Biochemist: The target is a Tsi6 domain-containing protein from Pseudomonas: MSLLEPLDHALALVRERRQRLPGFAPYGQAEAELVYLRRAVQDPALDRTPLHQGSLGALAVKEFEETDPELARALKDAHWIAAQLARGVKVQWP

The starting nanobody is: EVQLVESGGGLVQPGGSLRLSCAASGFTISDYIMSWVRQAPGKGLEWIGRILSFGFTYYNPSLKSLVTISRDNSKNTLYLQMNSLRAEDTATYYCAREDFWDFEDGYWGQGTTVTVSS

This is the structural model for those sequences.
């Protein structure tokens, strides 16, 4: 299974939610971080400093766990991918 | 209280199949990343695969053709389907809930033993 699939799924959810409530800042924050992460998965030369400062996990548990569990689960999965890349290990195995 | 209970182990002949179950309590299984891990007698831990919170699965490449991870959220239960079993698949099989903030610090079950032997 591709590492891009969970990221593209999360992006689709965030973009759909943002259409319905475009001024809600957490959606914009999540989308920006997901776009970056998608690029980082595909480009080993990309500056990876933002991987250590991401907020997808915090958004999942602080903003969405109670109000949008579907989005929360997708952001948790994206957070896991970001953490693996930041550690420099194979994403499939610790 | 978080609890994971594996079952479905036993004696199976080479070439056989077996489905292991992991019944979870104290948490909702689809809110976490879940893993299957095994340990052969006298060997280290070997990761079999993961199912992510939304349901995406990733497998150890050396086992990918032999195993399938699934879950039934209505039963809060994780499954491991194993096919074409060989003697080297003899091991204790564990399910684990990975910690959200420290992926190395998870909750583990007690394991279920699979023996592949004629």
């Amino acid at each position: 299974m591709s590492l891009l699939e969970p990221l593209d799924h999360a992006l689709a959810l965030v973009r759909e939610r943002r259409q319905r409530l475009p001024g809600f800042a957490p959606y914009g924050q999540a989308e920006a971080e997901l776009v970056y992460l998608r690029r980082a998965v595909q480009d080993p030369a990309l500056d990876r400093t933002p991987l250590h400062q991401g907020s997808l996990g915090a958004l999942a548990v602080k903003e969405f766990e109670e109000t949008d569990p579907e989005l929360a689960r997708a952001l948790k999965d994206a957070h896991w991918i970001a953490a693996q890349l930041a550690r420099g290990v194979k994403v499939q195995w610790p | 209280e978080v609890q994971l209970v594996e079952s479905g182990g036993g004696l199976v002949q080479p070439g056989g199949s077996l489905r292991l179950s992991c019944a979870a309590s104290g948490f909702t299984i689809s809110d976490y990343i879940m893993s299957w891990v095994r340990q052969a007698p006298g060997k280290g831990l070997e990761w079999i695969g993961r199912i992510l919170s939304f349901g995406f699965t990733y497998y150890n490449p050396s086992l990918k053709s032999l195993v399938t991870i699934s879950r039934d959220n209505s039963k809060n239960t994780l499954y491991l389907q194993m096919n074409s079993l060989r003697a080297e698949d003899t091991a204790t099989y564990y399910c684990a809930r990975e910690d959200f903030w420290d992926f190395e610090d998870g909750y583990w079950g007690q394991g279920t033993t699979v023996t592949v032997s004629s």

Structural biologist: All structures and outcomes here are computed predictions, not measurements.

Biochemist: Numbering each chain sequentially, does L52I in CDR2 make the nanobody bind better?

Structural biologist: No, it is predicted to bind far worse. Binder L52 rests against target D77 and W80, and with isoleucine no reliable pose emerges. The two side chains are equally large, so shape probably matters here.

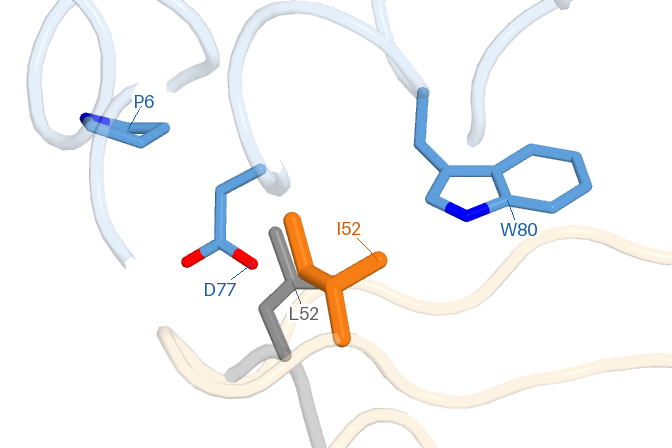
L52I beside target P6, D77 and W80, with the old side chain gray, the new one orange and target residues blue. Throughout, dashed lines are the polar contacts of just the one model drawn; only those that persist from model to model count as bonds in the text.

Biochemist: Would it bind better or worse after F56L, also in CDR2?

Structural biologist: Far worse, by prediction. The phenylalanine lies across target M1, E5, P6 and H9, while the variant cannot be placed confidently. Leucine may be too small to replace that flat ring.

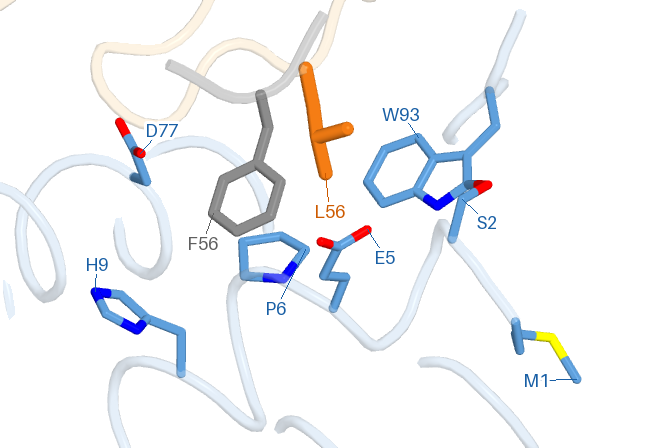
F56L with target M1, E5, P6 and H9.

Biochemist: Tell me whether the neighboring T57A substitution gains or loses affinity.

Structural biologist: It loses a great deal of predicted affinity, and the pose becomes uncertain. Binder T57 only grazes target M1, so its contacts don't explain the loss.

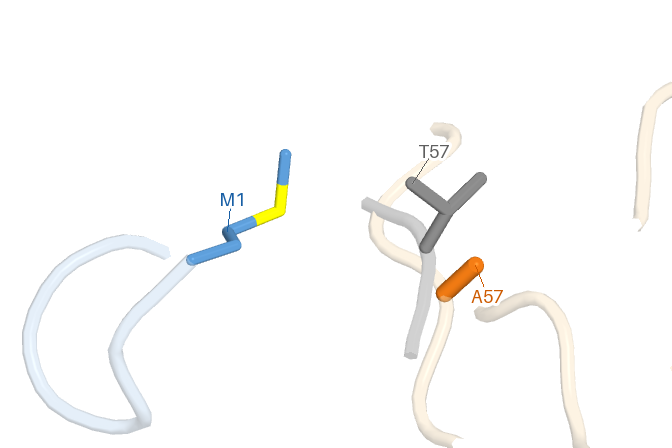
T57A near target M1.

Biochemist: Does F100N in CDR3 improve binding?

Structural biologist: No, modelled binding falls. Binder F100 nestles against target G57, V61, K76 and H79, with a backbone hydrogen bond to H79. Small, polar asparagine presumably cannot cover that surface, and it yields no dependable pose.

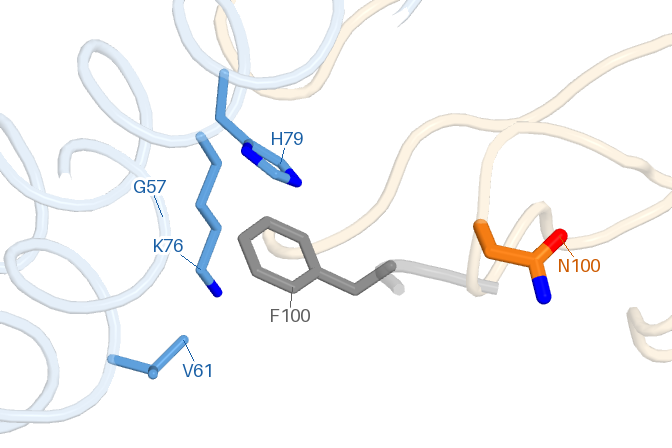
F100N laid onto the earlier design's pose, with target G57, V61, K76 and H79.

Biochemist: Better or worse after F103P, in the same loop?

Structural biologist: Better, in the prediction, so this becomes the parent sequence for the next round. Phenylalanine leans on target W80 and A83, whereas proline just brushes target R87, and binder S53 loses a hydrogen bond to target D77. Those contacts don't account for a gain; perhaps proline's rigidity favors a suitable loop shape.

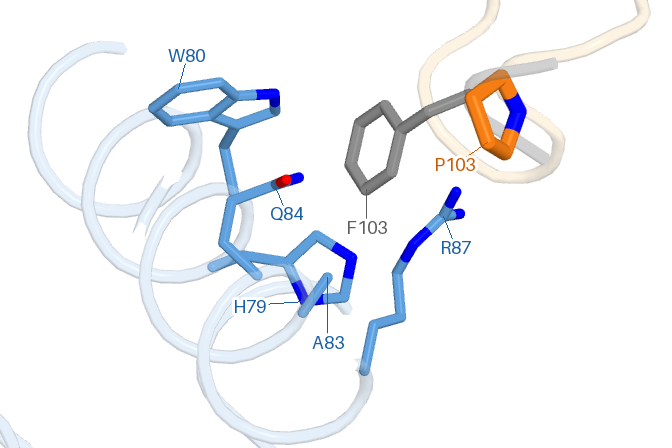
F103P with target W80, A83, Q84 and R87.

Biochemist: Does the L52R variant gain or lose affinity?

Structural biologist: It is expected to lose heavily. In this parent, the CDR2 leucine sits among target P6, D77 and W80. Arginine could in principle pair with the aspartate, but no convincing pose results. As with isoleucine, I suspect a poor fit in a site that suits leucine.

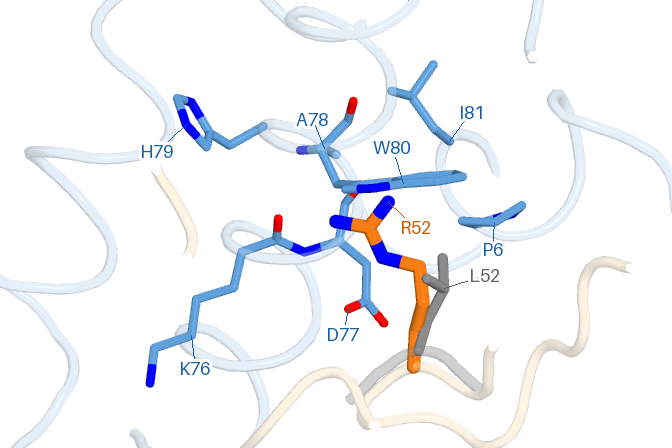
L52R laid onto the earlier design's pose, with target P6, D77 and W80.

Biochemist: Do T57L and Y58W together in CDR2 strengthen binding?

Structural biologist: No, computed binding drops sharply, with no trustworthy pose. Binder T57 hardly reaches the target, but Y58 contacts target M1, L3, W80 and W93 and hydrogen-bonds to the backbone of target S2. Tryptophan might crowd that site, though this round can't separate the two substitutions.

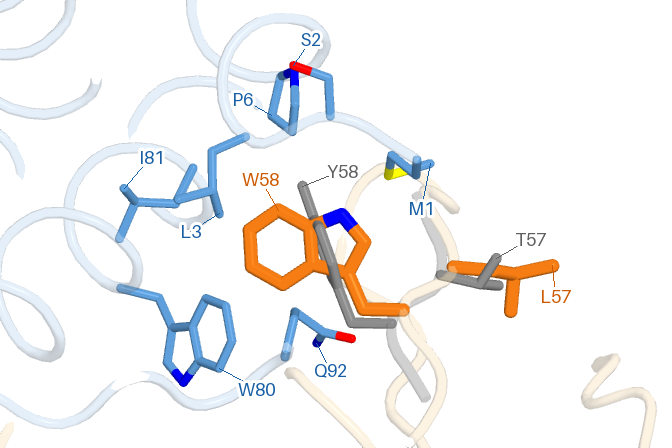
T57L and Y58W with target M1, S2, L3 and W80.

Biochemist: Would it bind better or worse after S53I in CDR2?

Structural biologist: Far better, as modelled, and the parent sequence takes it on. Isoleucine keeps serine's contact with target R73 and backbone hydrogen bond to target D77, and also reaches target K76. Binder F54 gains contact with target R73 and A74, while binder D31 loses a backbone hydrogen bond to target K76. Arginine and lysine have long hydrocarbon stems, which plausibly suit a nonpolar neighbor.

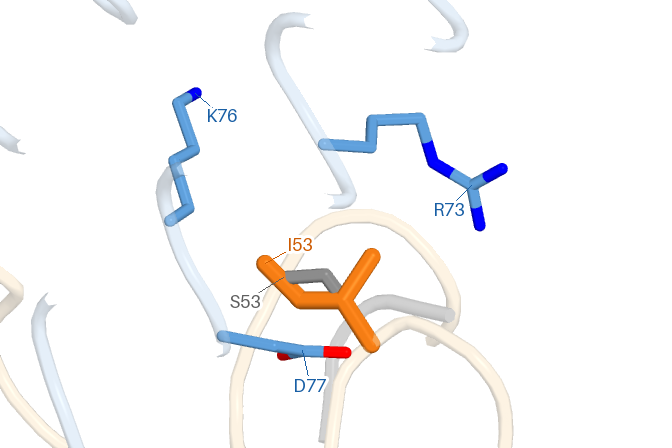
S53I with target R73, K76 and D77.

Biochemist: Tell me whether Y58F gains or loses affinity.

Structural biologist: Neither; predicted affinity is about the same, so the parent stays. Without its hydroxyl, the ring loses the hydrogen bond to target S2 but still touches target M1, S2 and L3, trading W80 for P6. Binder E98 gains a hydrogen bond to target W80. The hydroxyl seems dispensable.

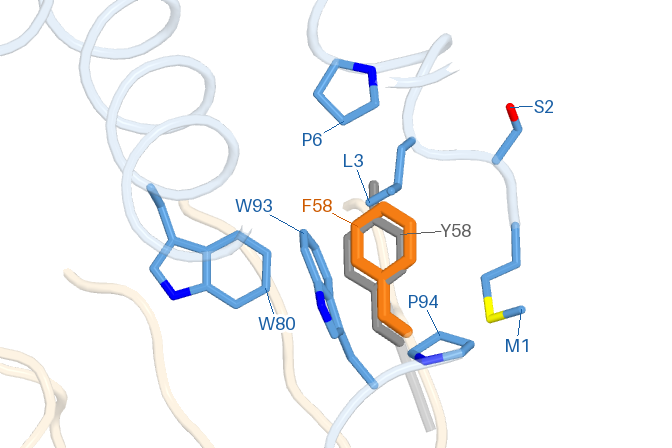
Y58F with target M1, S2, L3, P6 and W80.

Biochemist: Does F56K make it bind better?

Structural biologist: No, the prediction is much worse, with no settled pose. A flexible, charged lysine apparently cannot replace the ring's packing against target M1, E5, P6 and H9, even with that glutamate nearby.

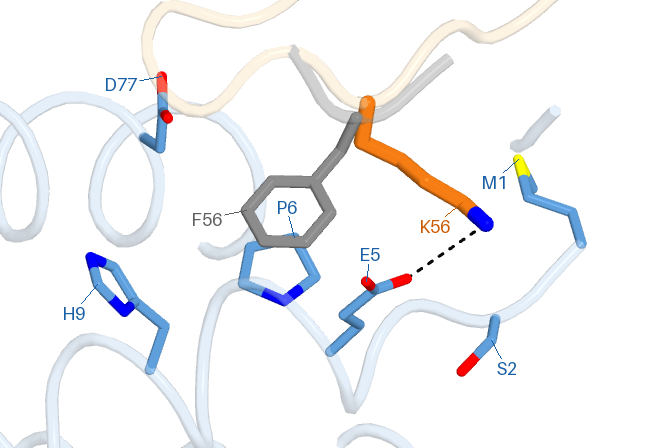
F56K with target M1, E5, P6 and H9.

Biochemist: Better or worse with Y58F plus W101L in CDR3?

Structural biologist: Worse, by prediction. Binder F58 makes the same contacts as when Y58F stands alone and changes little, which points to W101L. Tryptophan covers target G57, V61 and H79, whereas leucine only skims H79, probably leaving that patch underfilled.

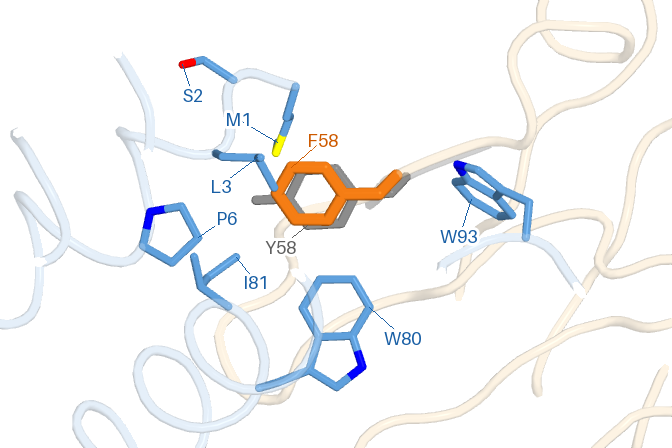
Y58F from this pair, with target M1, S2, L3 and P6.

Biochemist: Does the F56Y variant gain or lose affinity?

Structural biologist: It suffers a large predicted loss and has no credible pose. Tyrosine adds only a hydroxyl to the ring lying on target M1, E5, P6 and H9. Taken with leucine and lysine, this suggests a site selective for both phenylalanine's shape and its nonpolar character.

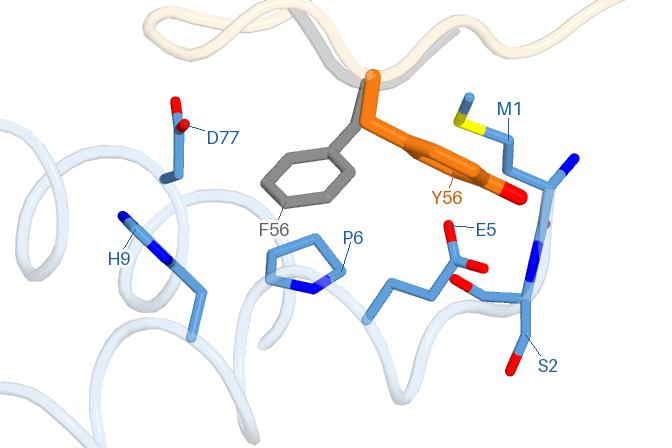
F56Y laid onto the earlier design's pose, with target M1, E5, P6 and H9.

Biochemist: Do R50F and Y58I, at either end of CDR2, improve binding?

Structural biologist: Yes, modelled binding goes up, and both enter the parent sequence. Binder F50 keeps arginine's contact with target W80 and adds V91. Binder I58 touches target L3 and W93, giving up tyrosine's contacts with M1, S2 and W80. Elsewhere, binder E98 gains a salt bridge to target K90 and binder F100 a backbone hydrogen bond to target H79, while binder F56 leaves target M1. Nonpolar side chains likely suit this hydrophobic patch, but this round credits only the pair.

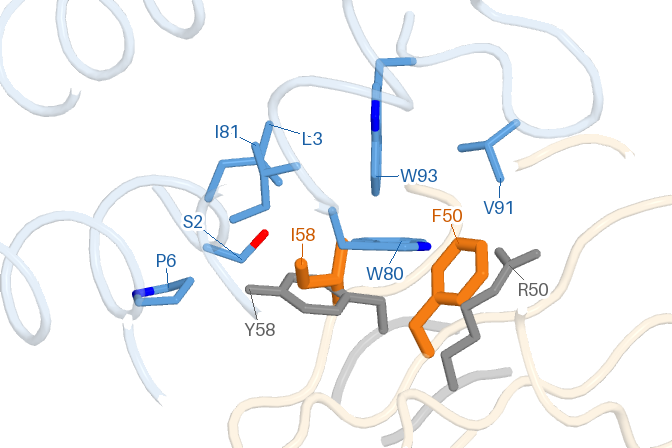
R50F and Y58I with target L3, W80, V91 and W93.

Biochemist: Would it bind better or worse after F54A in CDR2?

Structural biologist: Better, according to the prediction, and it is carried forward. Alanine retains the backbone hydrogen bond to target D77 but sheds the ring's contacts with target H9, E70, R73 and A74. Lost contacts don't explain a gain; possibly the bulky ring fits awkwardly.

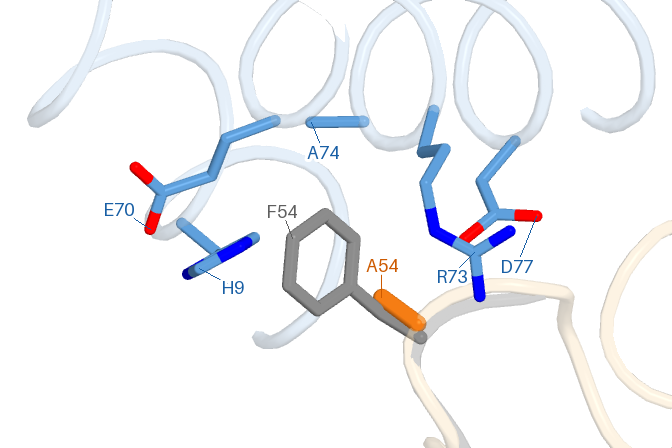
F54A with target H9, E70, R73, A74 and D77.

Biochemist: Tell me whether D105E in CDR3 gains or loses affinity.

Structural biologist: Neither; computed affinity is similar, and the parent keeps aspartate. That residue scarcely meets target K90, while glutamate makes a backbone hydrogen bond to it. Binder I58 loses contact with target W93, so the changes may offset each other.

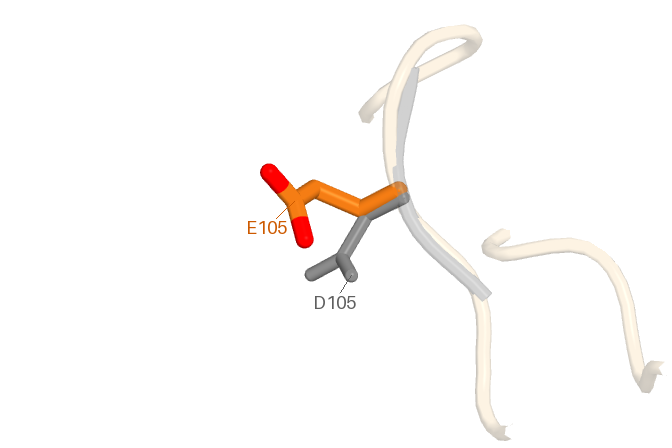
D105E, with no target residue close enough to be drawn.

Biochemist: Do F100Y and G106L in CDR3 make it bind better?

Structural biologist: No, expected binding stays about the same, and neither is kept. Tyrosine still lies against target G57, K76 and H79 and hydrogen-bonds to the G57 backbone, but loses the V61 contact and the H79 backbone bond. Binder position 106 has no steady target contact either way. Binder E98 gains a hydrogen bond to target W80, while binder P103 loses its packing against target A83 and backbone bond to target K90, both present in this parent. Keeping a ring at 100 may be why the pair is tolerated.

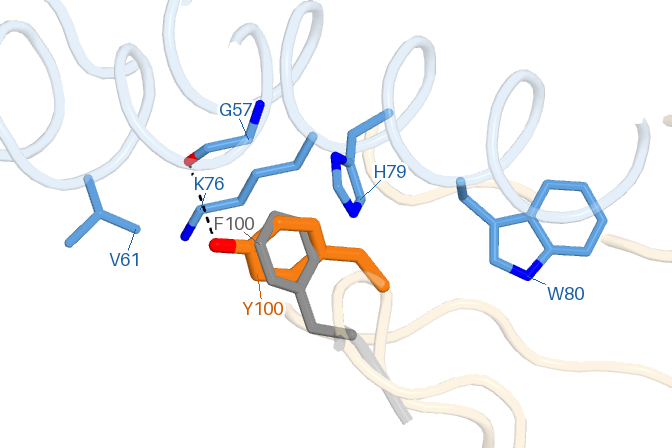
F100Y with target G57, V61, K76 and H79.

Biochemist: Better or worse after T57Y?

Structural biologist: Neither, it is predicted to be similar, so threonine stays. Tyrosine turns a glancing touch on target M1 into fuller packing, without evident benefit.

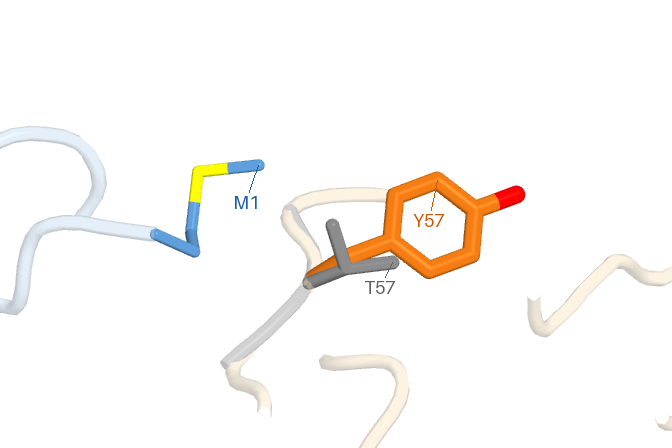
T57Y near target M1.

Biochemist: Does the reversal F50R gain or lose affinity?

Structural biologist: It loses predicted affinity. Arginine still meets target W80 and W93 but lacks phenylalanine's contact with target K90. Binder W47 also loses that lysine, and binder E98 loses both its salt bridge to it and its contact with target W80. A positive charge may push the lysine away. This round supports a contribution from F50 itself.

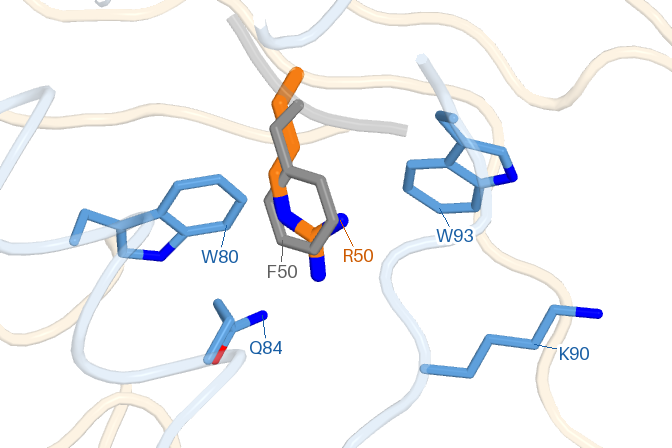
F50R with target W80, K90 and W93.

Biochemist: Which design comes out best overall?

Structural biologist: The one carrying R50F, S53I, F54A, Y58I and F103P, which has a confidently modelled interface and is predicted to bind far better than the start: EVQLVESGGGLVQPGGSLRLSCAASGFTISDYIMSWVRQAPGKGLEWIGFILIAGFTIYNPSLKSLVTISRDNSKNTLYLQMNSLRAEDTATYYCAREDFWDPEDGYWGQGTTVTVSS

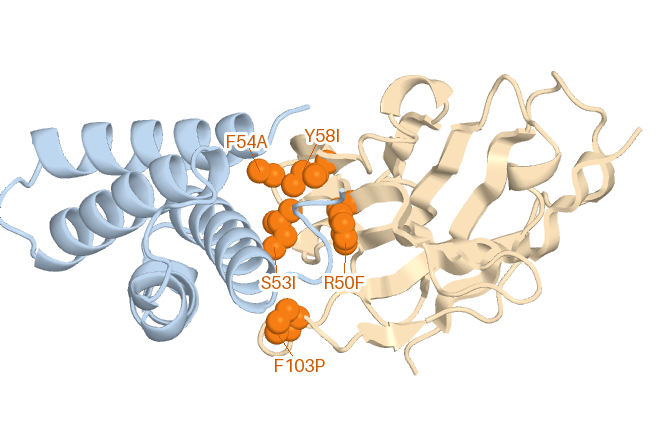
The whole final complex, target pale blue and binder pale orange, with side chains that differ from the start as orange spheres.

Biochemist: What does this target want from a binder?

Structural biologist: The predictions favor closely fitted nonpolar side chains in CDR2: leucine at 52 against target P6, D77 and W80, phenylalanine at 56 over target E5, P6 and H9, and isoleucine at 53 along target R73 and K76. They prefer alanine to phenylalanine at 54, and phenylalanine at 50 beside target W80, K90 and W93, where binder E98 can pair with the lysine. Isoleucine at 58 is supported only alongside F50. In CDR3 they favor aromatic rings at 100 and 101 over target G57 and H79, and proline at 103.

They argue against positive charge at binder positions 50, 52 and 56, smaller nonaromatic residues at 100 and 101, alanine at 57, and the T57L and Y58W pair. At 52 and 56, even conservative substitutions carry a large predicted cost.